# A nanobody against the bacterial immunity protein CdiI

The target was a bacterial protein containing a CdiI immunity domain. The binding site combined helical and loop surfaces, offering aromatic rings, a methionine and several polar side chains.

Target sequence: MTPVEIEDLRQFFGAYFHQDWCLDANEPDQIVQQYLSEGRSLKELTRLALLIEKYAELMDDDSALERALFSDLWCYYMPSADGLAAHAWLRHVASLLKATK

Starting nanobody: QVQLQESGGGLVQPGGSLRLSCAASGSTSNIVMMGWYRQDPGKGRELVALIFDNGKIIYAGSVKGRFTISRDNAKNTVYLEMSSLKPEDTAVYYCNAFLPVTENGMEEFWGQGTQVTVSS

Folding the sequences together gives this model.
């Protein structure tokens, strides 16, 4: 992935799943709904969903992908703490972004 | 450079307790996250517990309520207090740490691992 593509992912994951994200929401889906409520264009949402899917394909191992979400994208949400595989969570987030009008 | 040394593993009966330690040495002032992963033979490493530099703690659901992570900043040491141990807790336990190395990069460090065996 290009540096620009990685920075766009950081602007989403690092800004919304920051170290205190639990103060903003009880569950990660509520954070995604907050992002969606902020007047995002369909083009912007589609691009982000495709970047998330592309990033998830870089690694096969769920534990390695979860650690990369933290180290590369500054994402403080750990899907495994909720019993979720990181690939499954990222696919879920991408699906939420693509389902919005 | 950071070096991580685990200790405290061993053989214990179901329902027993152990305390794992991970001593960090070297350039430890910039560690942003430390924690514990565990690995069964033939599987990937799975999350057990994490502690961040702001004091936030995360546990895997399978250990929540039984394990406690803590940090002693004076000794640069992270502890895992394990209680109500079960046979499924048997694994090699690895200490993990992340440090920033550049403006946009982080470096990951692992200890050598310590064996925990829960068996009657």
């Amino acid at each position: 992935m290009t540096p620009v593509e990685i920075e766009d992912l950081r602007q989403f994951f690092g800004a919304y799943f920051h170290q205190d994200w639990c103060l903003d929401a009880n569950e990660p889906d509520q954070i995604v709904q907050q992002y969606l409520s902020e007047g995002r264009s369909l083009k912007e949402l589609t691009r982000l969903a495709l970047l998330i899917e592309k990033y998830a394909e870089l690694m096969d191992d769920d534990s390695a992908l979860e650690r990369a979400l933290f180290s590369d994208l500054w994402c403080y949400y750990m899907p495994s703490a909720d019993g979720l595989a990181a690939h499954a969570w990222l696919r879920h987030v991408a699906s939420l972004l693509k389902a919005t009008k | 450079q950071v070096q991580l040394q685990e200790s405290g593993g061993g053989l214990v009966q179901p329902g027993g307790s152990l305390r794992l330690s991970c001593a960090a040495s070297g350039s430890t002032s910039n560690i942003v996250m430390m924690g514990w992963y565990r690995q069964d033979p033939g599987k990937g490493r799975e999350l057990v517990a994490l502690i961040f530099d702001n004091g936030k703690i995360i546990y895997a659901g399978s250990v929540k309520g039984r394990f406690t992570i803590s940090r002693d900043n004076a000794k640069n040491t992270v502890y895992l207090e394990m209680s109500s141990l079960k046979p499924e807790d048997t694994a090699v336990y690895y200490c993990n740490a992340f440090l920033p190395v550049t403006e946009n990069g982080m470096e990951e460090f692992w200890g050598q691992g310590t064996q925990v065996t829960v068996s009657s």

Numbering ran sequentially along each chain, without an antibody scheme. Every structure and effect on binding here came from computation rather than experiment.

Initially, binder V32, M33, F52, F98 and M106 surrounded target F70. Binder Y37, F98 and W110 lay against target R67, which formed a salt bridge with binder E108. Each variant was built on the working design, the best so far, and compared with it.

## The F70 patch and its neighbors

The predicted effect of V32M, F52W, N104W and M106L together was strongly unfavorable. Binder V32, F52 and M106 had all touched target F70, while N104 grazed target R10 and W74. Reshaping the F70 patch from several sides may have crowded it, but no reliable complex emerged to show this.

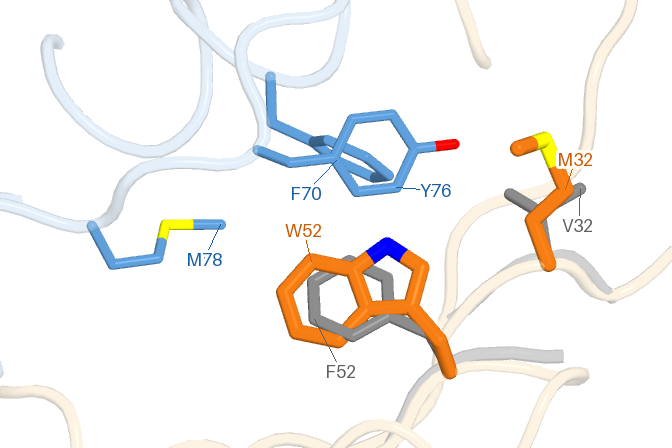
F52W and V32M near target F70, Y76 and M78, with old side chains gray, new ones orange and target residues blue. In every panel, a dashed line is a polar contact in that particular model; the discussion ignores those that don't recur across predictions.

Swapping in L50I, N54E and F98W gave a much weaker predicted binder, with an uncertain placement. Binder L50 had met target M78, N54 had hydrogen-bonded to target Q19, and F98 had lain against target R67, F70 and S71. Altered branching, new charge or a larger ring could each have been responsible.

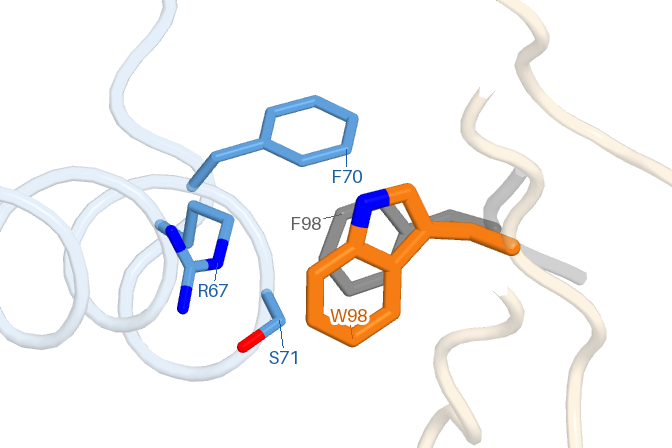
F98W beside target R67, F70 and S71.

L50N, Y59E and N96Y strongly disfavored binding in the model, leaving no dependable pose. Binder Y59 and N96 had only brushed target A81 and R67, respectively. Position 50 lost a hydrophobic partner for target M78, a plausible cost that these combined edits could not isolate.

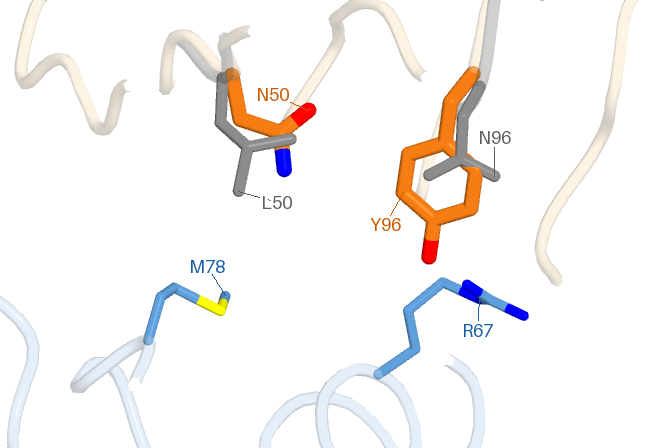
L50N and N96Y laid onto the earlier pose, near target R67 and M78.

With F98Y alone, engagement of the target was expected to be roughly preserved. Tyrosine kept the packing against target F70 and S71 but lost that against R67. The site apparently tolerated an added hydroxyl without rewarding it, so F98 stayed.

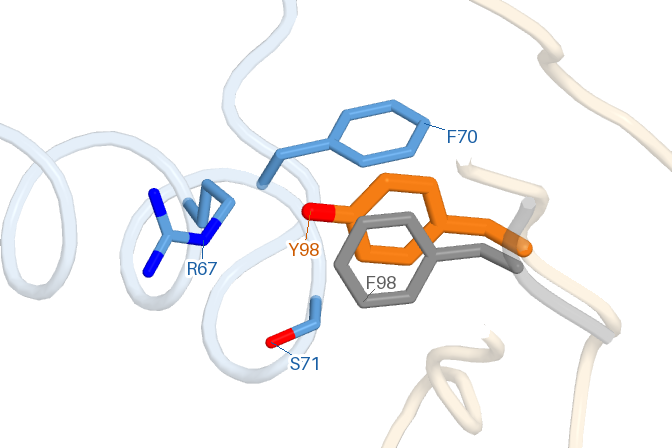
F98Y beside target R67, F70 and S71.

## Polar contacts at Q19 and R67

The computed effect of D53I, N54Y and E108S was heavily unfavorable, and the complex could not be modelled with confidence. Binder D53 had skimmed target Q19. The edits removed both the N54 amide that hydrogen-bonded to Q19 and the E108 charge that paired with target R67, and either loss could have mattered.

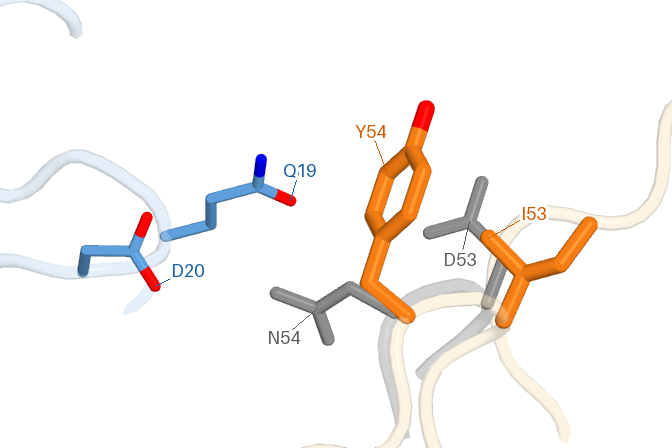
N54Y and D53I laid onto the earlier pose, near target Q19 and D20.

Introducing Y59R, F98W and E108I left a far weaker predicted binder with no trustworthy pose. Binder Y59 had been peripheral, but F98 and E108 had both engaged target R67. Enlarging the ring while replacing the acid with a hydrocarbon may have disturbed that arginine's surroundings.

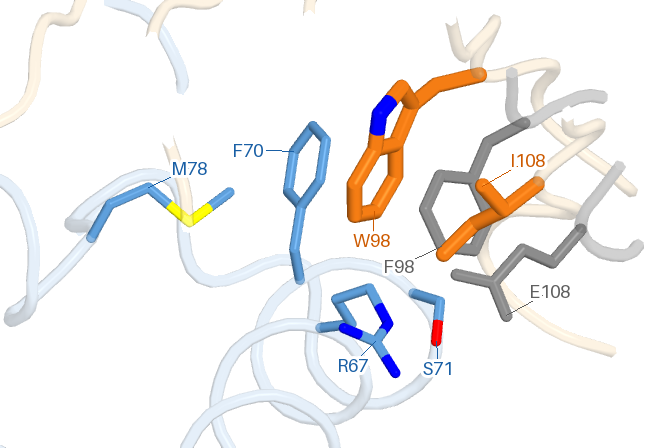
F98W and E108I with target R67, F70, S71 and M78.

N54S, K56Y, N104F and E108R sharply disfavored predicted binding, and the binder's position was unresolved. Serine shortened the partner of target Q19, while aromatic rings replaced light contacts near target C22 and W74. Arginine at 108 put a positive charge where target R67 had met a negative one, making repulsion one possible cause.

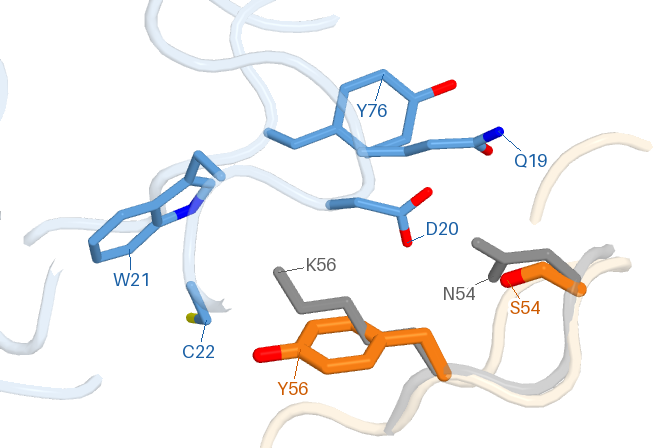
K56Y and N54S laid onto the earlier pose, near target Q19, D20, W21, C22 and Y76.

## The W74 edge and CDR2

With M34T, P100R and N104L, the binder was expected to engage the target more strongly. Leucine at 104 packed against target W74, which asparagine had only grazed. Binder R100 touched W74 lightly, where proline had made no steady contact, and position 34 remained without one. A nonpolar side chain on the indole plausibly helped, although the gain belonged to the group. This variant became the working design.

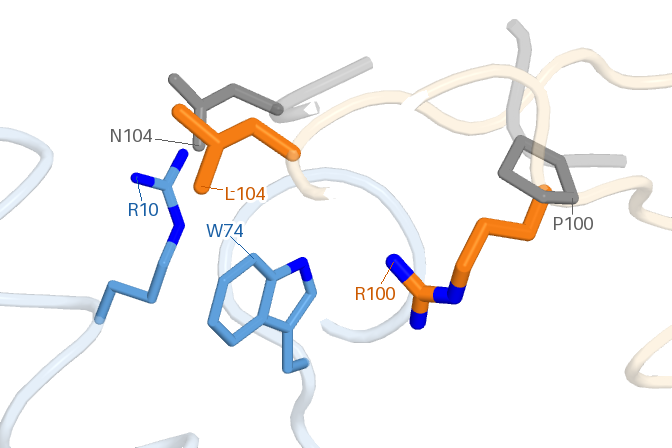
N104L and P100R near target R10 and W74.

The predicted effect of D53T was essentially null. The aspartate's faint contact with target Q19 disappeared, suggesting that it had contributed little. The working design kept D53.

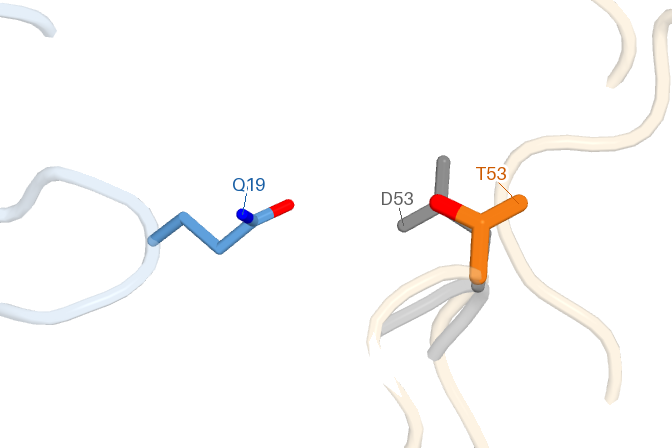
D53T near target Q19.

Swapping in F52Y, I58G, F98Y and M106L produced a much poorer predicted binder, without a credible pose. Glycine removed the side chain that had covered target M78, and the other edits all altered neighbors of target F70. Since F98Y alone had been tolerated earlier, the remaining edits or their combination were likelier causes.

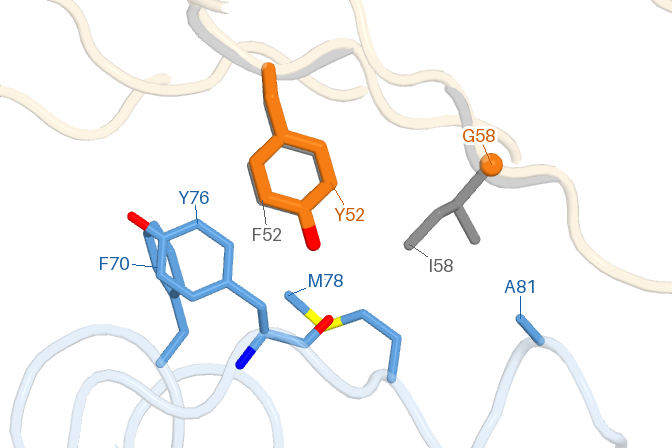
F52Y and I58G laid onto the earlier pose, near target F70, Y76, M78 and A81.

## Around F70 and M78

M33V, N96W, L104Y and E108Q strongly disfavored computed binding and yielded no convincing complex. Binder M33 now reached both target F70 and M78, a span that valine might not cover. The other edits added bulk near target R67, replaced the leucine on target W74 and removed the salt bridge's negative charge, so no single cause stood out.

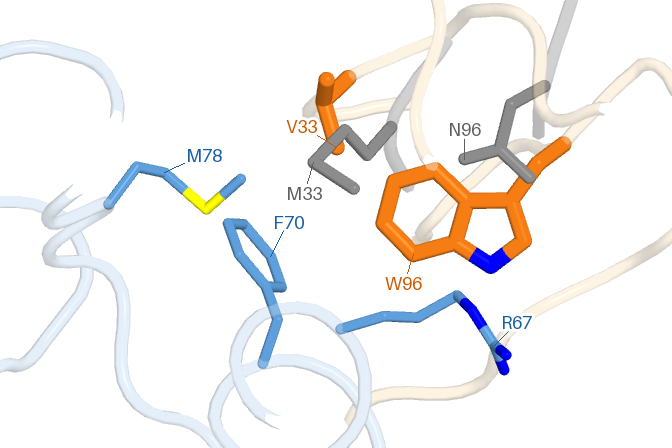
M33V and N96W near target R67, F70 and M78.

With M33E alone, engagement was expected to be severely impaired, and no reliable placement was found. Methionine had offered a flexible, nonpolar surface to target F70 and M78. Glutamate had similar length, but burying its charge there would probably have been costly.

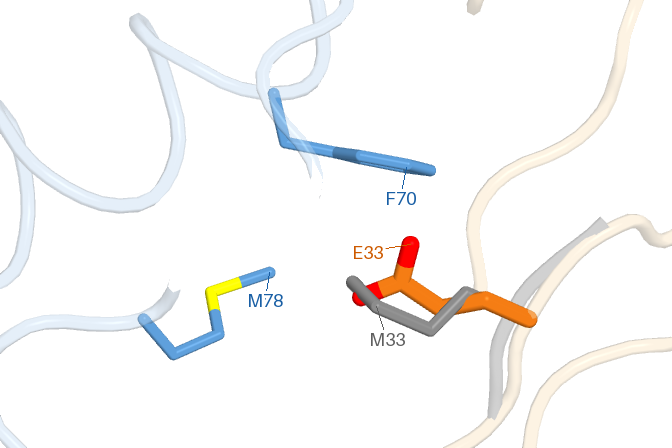
M33E laid onto the earlier pose, beside target F70 and M78.

The modelled effect of M33V, N54L and F98W was strongly unfavorable, with the pose again uncertain. Binder M33 and F98 had flanked target F70, and N54 had rested against target Q19. Every variant containing F98W had fared badly, but tryptophan was never tested there alone.

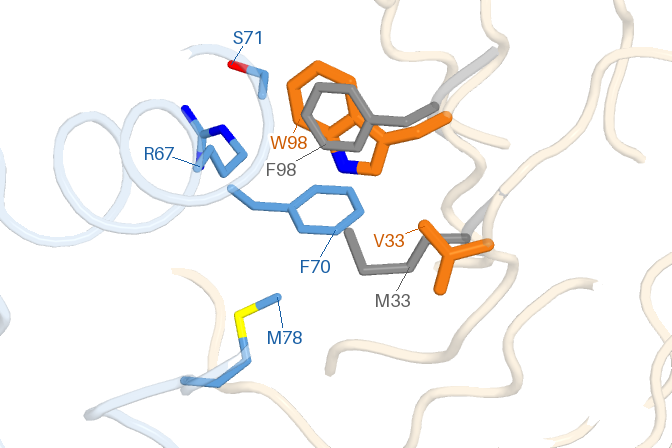
F98W and M33V with target R67, F70, S71 and M78.

Swapping in M33F alone gave a far weaker predicted binder. The ring still touched target F70 but no longer reached M78. Taken with M33E, this suggested that the position needed methionine's slender, flexible shape as well as its nonpolar character.

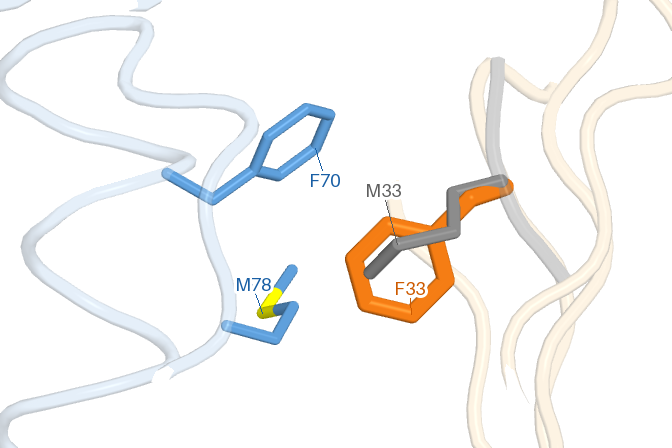
M33F beside target F70 and M78.

I58V had a roughly neutral influence on predicted binding and was not adopted. Valine still met target M78, so a slightly smaller hydrophobic side chain seemed sufficient. Binder M33 lost its own M78 contact here without evident cost, so that loss alone was unlikely to explain the M33F result.

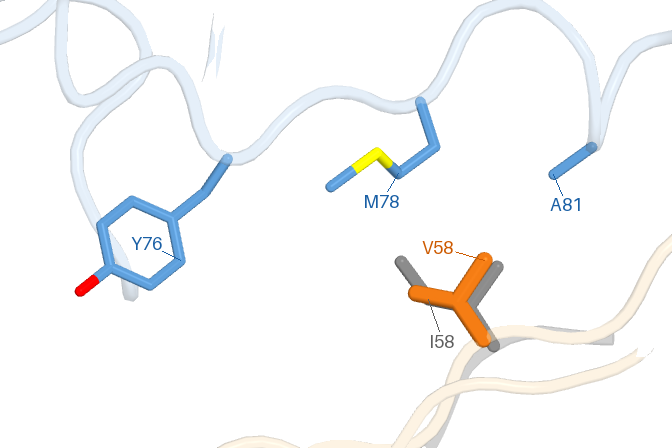
I58V near target Y76, M78 and A81.

## The CDR3 and CDR2 margins

With G105E, engagement was expected to be enhanced. Neither glycine nor glutamate made a steady contact with the target, and binder M33 lost its packing against target M78. The contacts did not explain the gain, though an effect on loop shape or longer-range electrostatics was possible. G105E joined the working design.

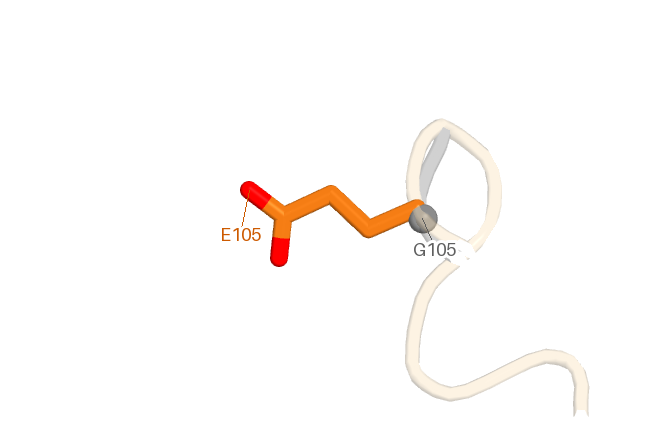
G105E, with no target residue close enough to be drawn.

The predicted effect of K56R, I57P, I58V and L99K was favorable, and all were kept. Binder K56 had only brushed target Q19, W21, C22 and Y76. Arginine instead packed against C22 and hydrogen-bonded to the Y76 backbone, as suited its longer reach and guanidinium donors. Binder N54 also gained a hydrogen bond to target D20. Valine at 58 maintained contact with target M78, while positions 57 and 99 had no steady contact before or after. The new polar contacts offered a plausible explanation, but no edit could be credited individually.

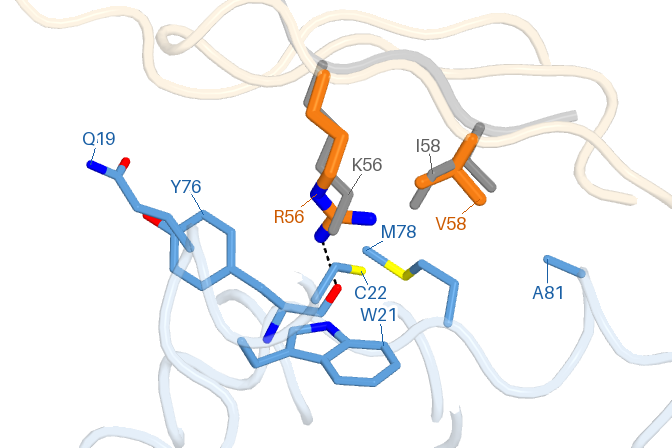
K56R and I58V near target Q19, W21, C22, Y76, M78 and A81.

## What the target asked of a binder

That variant was the best overall, carrying M34T, K56R, I57P, I58V, L99K, P100R, N104L and G105E. Its interface was modelled with confidence, and its predicted binding was far better than that of the starting nanobody.

Final nanobody: QVQLQESGGGLVQPGGSLRLSCAASGSTSNIVMTGWYRQDPGKGRELVALIFDNGRPVYAGSVKGRFTISRDNAKNTVYLEMSSLKPEDTAVYYCNAFKRVTELEMEEFWGQGTQVTVSS

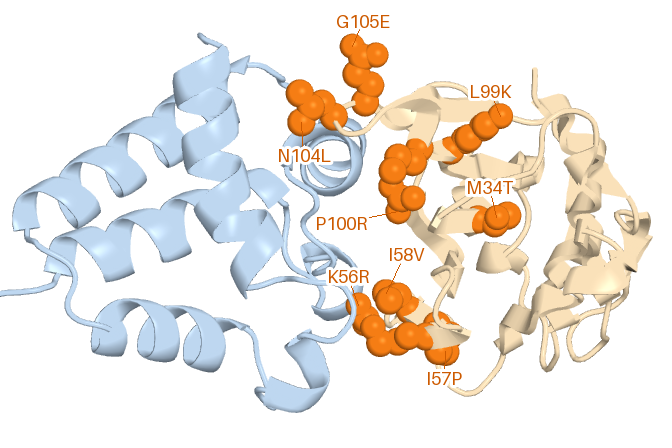
The whole final complex, with the target pale blue, the binder pale orange and side chains that differ from the start shown as orange spheres.

The predictions favored keeping the hydrophobic center: binder V32, M33, F52, F98 and M106 around target F70, with L50, F52 and isoleucine or valine at 58 against target M78. Position 33 preferred methionine to an acid or an aromatic ring, whereas 98 accepted phenylalanine or tyrosine. Target R67 was held by binder Y37, F98, W110 and the acidic E108, while binder R45 made a backbone-mediated hydrogen bond with target S63.

The predicted gains came from the margins. Favored designs placed leucine at 104 against target W74, arginine at 56 against target C22 and the Y76 backbone, and the N54 amide beside target Q19 and D20. Glutamate at 105 helped without a steady contact.

The clearest edits to avoid were M33E and M33F. The predictions also argued for caution with tryptophan at 98, aromatics at 104, and replacement of L50, F52, N54 or E108, although those were only tested in combination.